Scientist: The target is the bacterial ROM protein: MTKQEKAALNMAKFIQAQTLLLLEKLKELNLDEMANQCERLHELSEQLHDDLKKEVDRDEQEAVE

Our starting design is an 82-residue minibinder: SLRALKRMFKRFASGLRTNINRLITKQKNSKKKSKTTESDIKELHTYFESFVKSVIKLFKKKIREAEGGEGEEEDDEDDDLN

Predicted structure:
Amino acid sequence: MTKQEKAALNMAKFIQAQTLLLLEKLKELNLDEMANQCERLHELSEQLHDDLKKEVDRDEQEAVE
Amino acid sequence: SLRALKRMFKRFASGLRTNINRLITKQKNSKKKSKTTESDIKELHTYFESFVKSVIKLFKKKIREAEGGEGEEEDDEDDDLN
Repeated sequence: MTKQEKAALNMAKFIQAQTLLLLEKLKELNLDEMANQCERLHELSEQLHDDLKKEVDRDEQEAVE
Repeated sequence: SLRALKRMFKRFASGLRTNINRLITKQKNSKKKSKTTESDIKELHTYFESFVKSVIKLFKKKIREAEGGEGEEEDDEDDDLN
């Protein structure tokens, strides 16, 4: 894993964590409509993190060729 | 209070926007990985901006309703986070 790939992956993971914290706060405040939208935002951030991880894993396999 | 919650949300959202923008820049400056990742980042960013606008609009509405329309300083529309 290169330094650039690690940084991008860590940024995506951090964004995912931030959206989860925001979702929990919105639920705590009983702001259900906003919490539902934030849940979608969290899903998108999770998808981004997962796709970045797949790319990093694929790049490592190609380097072994 | 609602005003304090709005301020807290704006501060949190501003930090999140900064991190999303940094990721966008880093992906542009690195070797292109795939259209999937580029699409994911664009979709996240687009939805995030729409979400922030919707939440701020809702806070403004709730504050106006709670304060009987007196809205002591209705900021005139910076839906901007900073």

Where does it sit?

Colleague: Its first helix lies along the target from A7 to L29, and its second from M34 to E55. The site is largely hydrophobic, with charged residues such as the target's R40, D51 and E55. All structures and binding effects here are computed, not measured, and may be mistaken.

Scientist: Call the best design so far the template. Is F12Y+S54Q worse at binding than the template?

Colleague: No, they're predicted to be comparable, so the template stays. The binder's ring at 12 shifts from target Q18 and L22 to L21, L22 and K25. Binder Q54 hydrogen-bonds to target Q37, which serine only grazed, and binder K32 gains a salt bridge to target D59. The extra bonds bring no evident benefit.

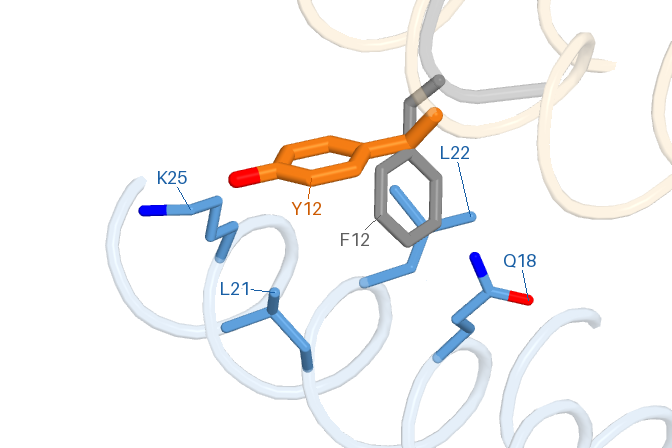
F12Y beside target Q18, L21, L22 and K25, with the old side chain gray, the new one orange and target residues blue. These views use one predicted model apiece and draw its polar contacts as dashes; the text goes by what most predictions agree on, which may be fewer bonds.

Scientist: Does F51D+L58I favour or disfavour binding?

Colleague: It strongly disfavours predicted binding, and no reliable pose emerges. Binder F51 nestles among target L22, L26, Q37, C38 and L41, while binder L58 rests on target M34. Putting a charge in that oily pocket is the likelier culprit, though the mutations aren't separated.

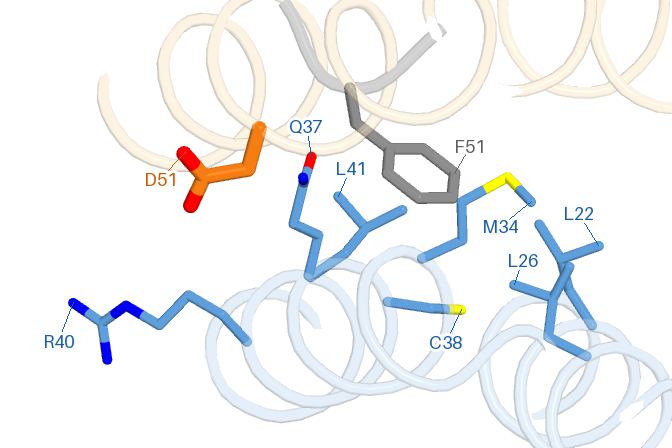
F51D laid onto the template's pose, among target residues including L22, L26, C38 and L41.

Scientist: Good or bad for binding: D40Y+E43L?

Colleague: Bad, by prediction. Binder D40 hydrogen-bonds to target Q47 and touches L48, albeit near the like-charged D51. Binder E43 forms a salt bridge with target R40 and lies against L44. The new contacts are uncertain, but losing those polar bonds may outweigh any relief from repulsion.

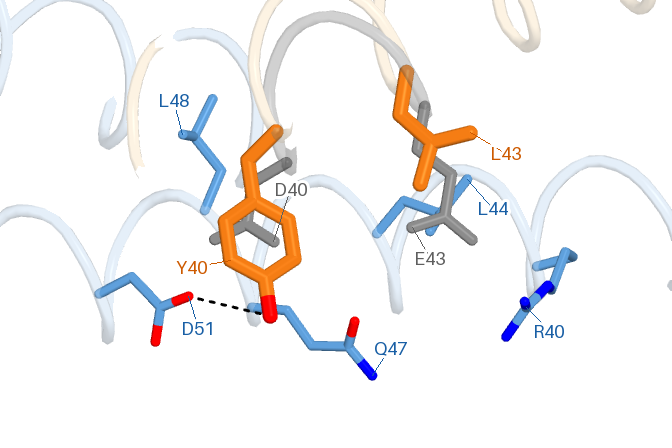
D40Y+E43L with target R40, L44, Q47, L48 and D51.

Scientist: Would L23A bind better or worse than the template?

Colleague: It's expected to bind worse. Binder L23 covers target A8 and M11. The design has no dependable pose, but alanine's lone methyl probably can't fill that space.

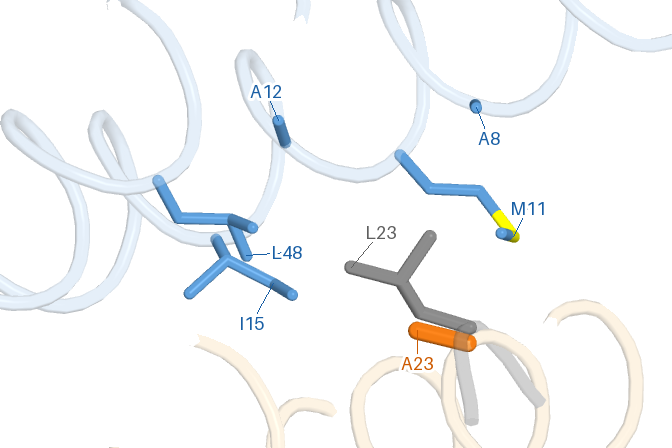
L23A with target A8, M11, A12, I15 and L48.

Scientist: Is L23E worse than the template?

Colleague: Yes, predicted binding is weaker, again without a trustworthy pose. Glutamate has more reach than alanine, but would offer a charge to the target's nonpolar A8 and M11. Together, these designs suggest the position needs both bulk and hydrophobicity.

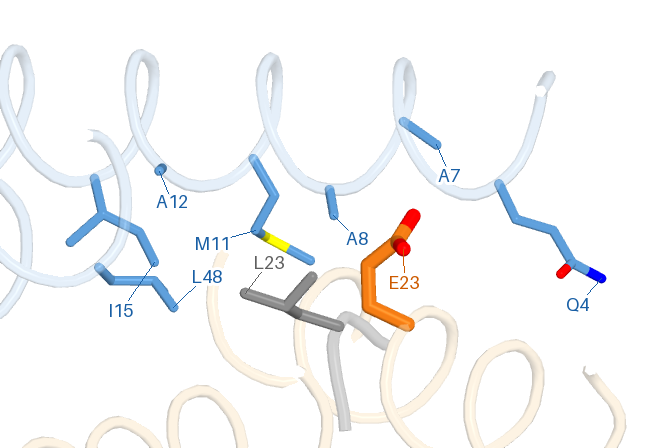
L23E among target residues including A8, M11, A12 and I15.

Scientist: Comment on whether Y47M favours binding.

Colleague: It's predicted to disfavour it. Binder Y47 spreads over target Q37, R40, L41 and L44, and hydrogen-bonds to the backbone of that Q37. Methionine's placement is unclear, but a narrow, flexible chain is plausibly a poor substitute for a broad ring.

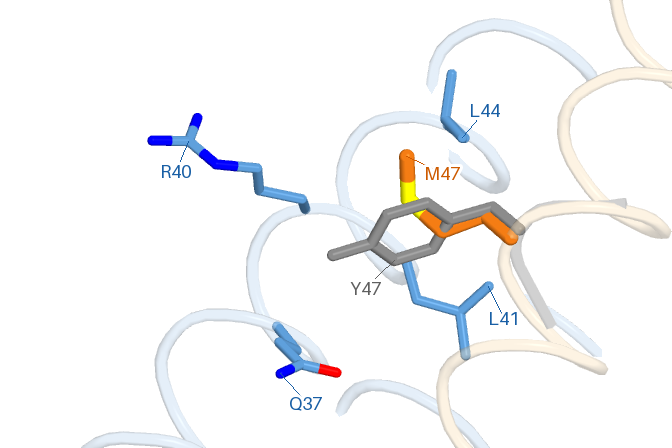
Y47M with target Q37, R40, L41 and L44.

Scientist: Is N19R+F48V good or bad for binding?

Colleague: Bad, as modelled, with no settled pose. Binder N19 touches target F14 and I15 and hydrogen-bonds to Q18, while binder F48 leans on target L41. Arginine may crowd the first spot, or valine may fall short of the second; either or both could be responsible.

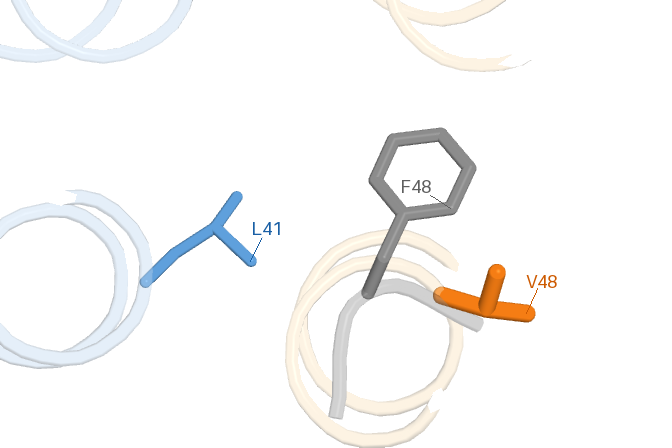
F48V laid onto the template's pose, beside target L41.

Scientist: Would E43W bind better or worse?

Colleague: Worse than the template, the prediction says. Tryptophan can't be placed with confidence, and it can't keep the salt bridge to target R40. Both designs that remove this glutamate suffer, suggesting its charge is worth more than added hydrophobic surface beside target L44.

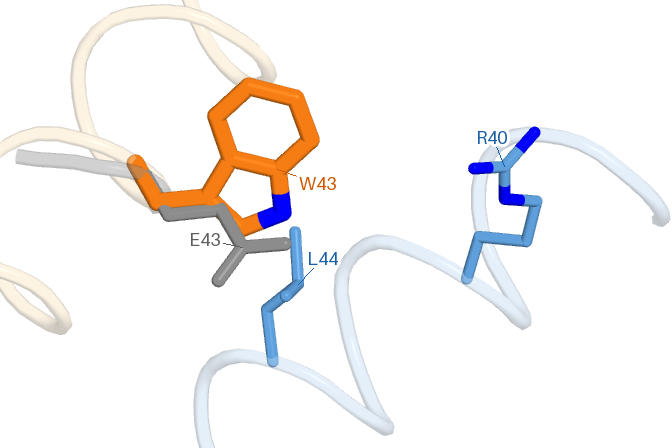
E43W with target R40 and L44.

Scientist: Is R22D worse at binding than the template?

Colleague: No, their computed binding is comparable, and the template stays. Arginine and aspartate both touch target M11, so charge seems to matter little here.

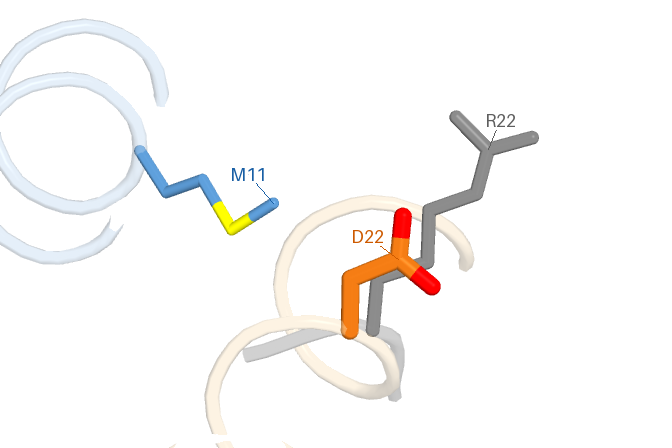
R22D beside target M11.

Scientist: Does I41W favour or disfavour binding?

Colleague: It disfavours it in the prediction. Binder I41 sits against target L48. No convincing pose shows where tryptophan goes, but its double ring may be too large to fit between the helices.

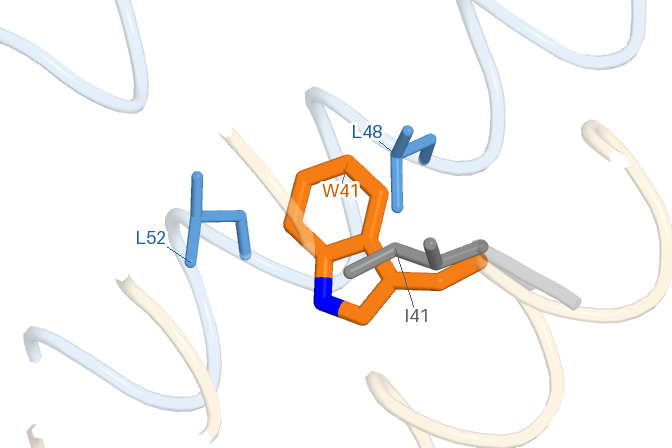
I41W with target L48 and L52.

Scientist: Good or bad for binding: K26M+T37I?

Colleague: Good, with a large predicted gain, and this becomes the template. Binder T37 touches target L52 and hydrogen-bonds to E55; isoleucine gives up that bond and lies against target D51, L52 and E55. Binder K26 meets target A7, A8 and M11; methionine keeps the two alanines without bringing a charge. Better hydrophobic matching may explain the gain, though neither mutation can take sole credit. The bridge from binder K32 to target D59 also appears, but it accompanies F12Y+S54Q without improvement.

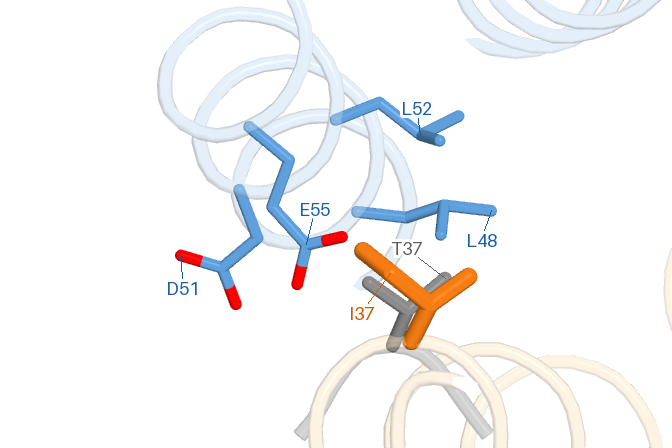
T37I with target L48, D51, L52 and E55.

Scientist: Would L16I bind better or worse than this template?

Colleague: Better, by prediction, so it's carried forward. Leucine touches target I15 and Q18, and isoleucine only Q18. Elsewhere, binder M8 now reaches target K25, and binder M26 reaches target Q4. The local contacts don't explain the gain; perhaps the different branching helps the whole helix settle.

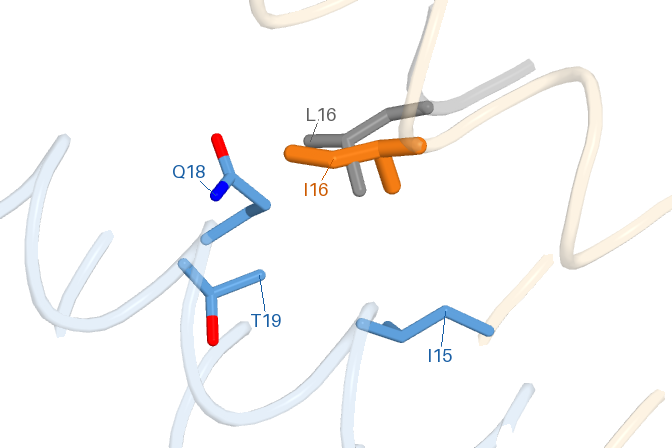
L16I with target I15, Q18 and T19.

Scientist: Is F12T+I41L worse than the template?

Colleague: No, it's predicted to bind better, and it becomes the template. Binder T12 keeps the ring's contacts with target Q18 and L22 but drops L21. Binder L41 meets target L48, as isoleucine did. Binder I16 gains target T19 and binder L23 gains target A12, while binder F51 loses target L22. That suggests favourable repacking, but each mutation's share is unknown.

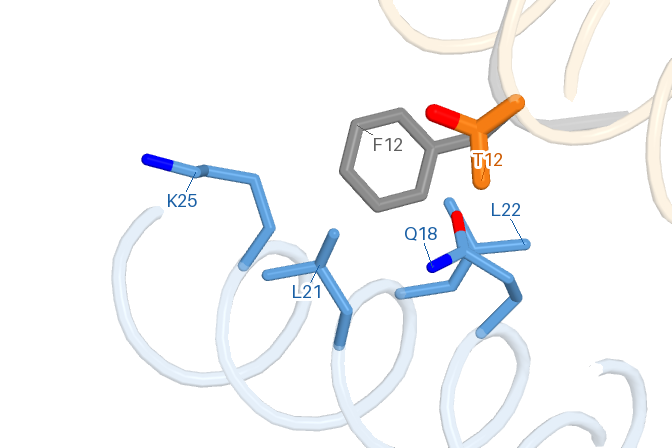
F12T with target Q18, L21, L22 and K25.

Scientist: Comment on whether L44V in the binder favours or disfavours binding.

Colleague: It's expected to do neither, so leucine stays. The side chain keeps target L44 and trades S45 for L48. Binder D40 and Y47 lose their hydrogen bonds to target Q47 and Q37, respectively, hinting that those bonds are dispensable.

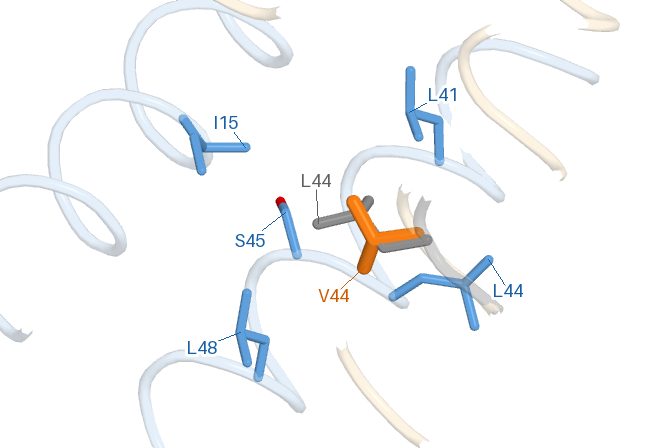
Binder L44V with target I15, L41, L44, S45 and L48.

Scientist: And N19V+L44E, good or bad?

Colleague: Bad: predicted binding falls sharply, and the binder sits differently. Its position 19 moves from target M11, F14 and I15 to M11, A12 and L48. Its leucine at 44 meets target L44 and S45, whereas glutamate hardly reaches target L44. Since valine is tolerated at 44, burying a charge is a plausible cause, but N19V may contribute.

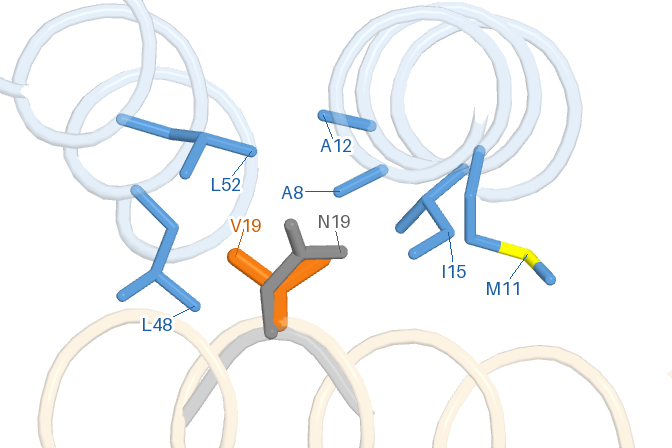
N19V with the old binder laid onto the new pose, near target residues including M11, A12, I15 and L48.

Scientist: Would Y47F bind better or worse?

Colleague: About the same, as modelled, so tyrosine stays. Phenylalanine loses the backbone hydrogen bond but still covers target Q37, R40, L41 and L44. Set beside Y47M, this suggests the ring matters more than the hydroxyl.

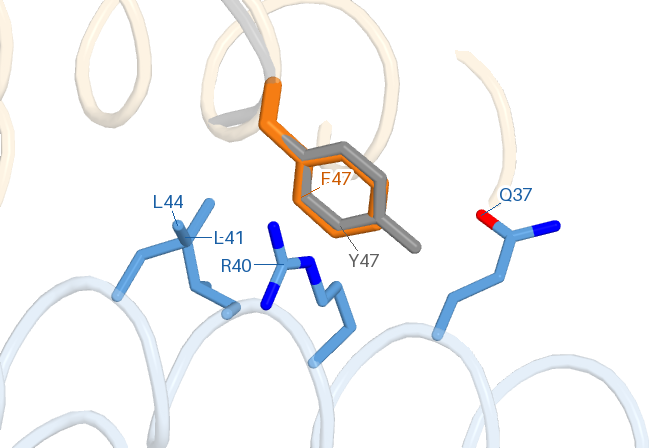
Y47F with target Q37, R40, L41 and L44.

Scientist: Is R22M+S54P worse at binding than the template?

Colleague: Yes, it's predicted to be worse. Binder position 22 still touches target M11, but proline at 54 only brushes target M34, where serine sat against it. Proline tends to disrupt helices and position 22 tolerates aspartate, so S54P is the likelier cause, though it isn't isolated.

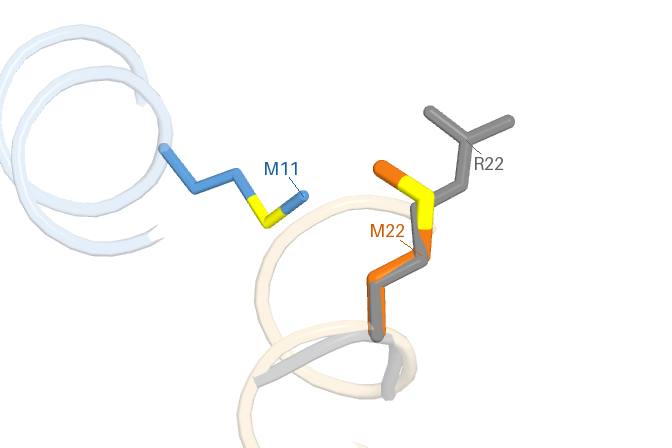
R22M beside target M11.

Scientist: Which design comes out best overall?

Colleague: F12T+L16I+K26M+T37I+I41L, predicted to bind far better than the start, with a confidently modelled interface: SLRALKRMFKRTASGIRTNINRLITMQKNSKKKSKTIESDLKELHTYFESFVKSVIKLFKKKIREAEGGEGEEEDDEDDDLN

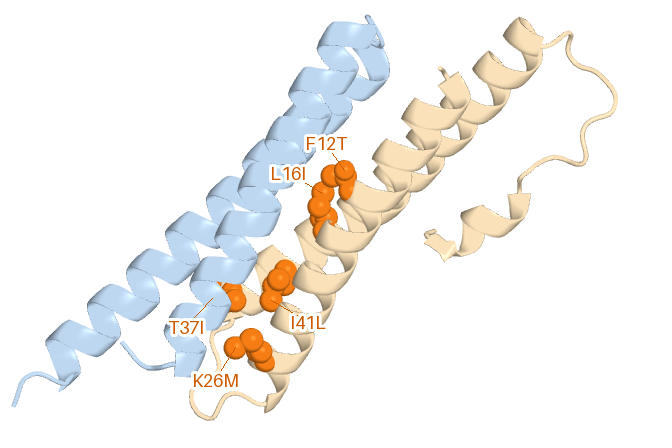
The final complex, with the target pale blue, the binder pale orange and side chains that differ from the start as orange spheres.

Scientist: So what does this target want from a binder?

Colleague: The predictions favour two helices with a well-fitted hydrophobic face. On the binder's first helix, that means isoleucine at 16 and leucine at 23, the latter over target A8, M11 and A12. On its second, it means an aromatic ring at 47, phenylalanine at 51 against target L26, C38 and L41, and moderate aliphatic side chains at binder positions 41 and 44. Binder M26 with I37, and T12 with L41, are favoured as pairs. Glutamate at binder position 43 suits target R40, while binder position 22 accepts either charge.

The predictions argue against shrinking binder position 23, removing the ring at 47, or placing tryptophan at 41 or 43. They also disfavour an acidic side chain at 23 and, judging from paired mutations, at 44 or 51, as well as proline at 54. Overall, nonpolar fit appears to count for more than extra hydrogen bonds.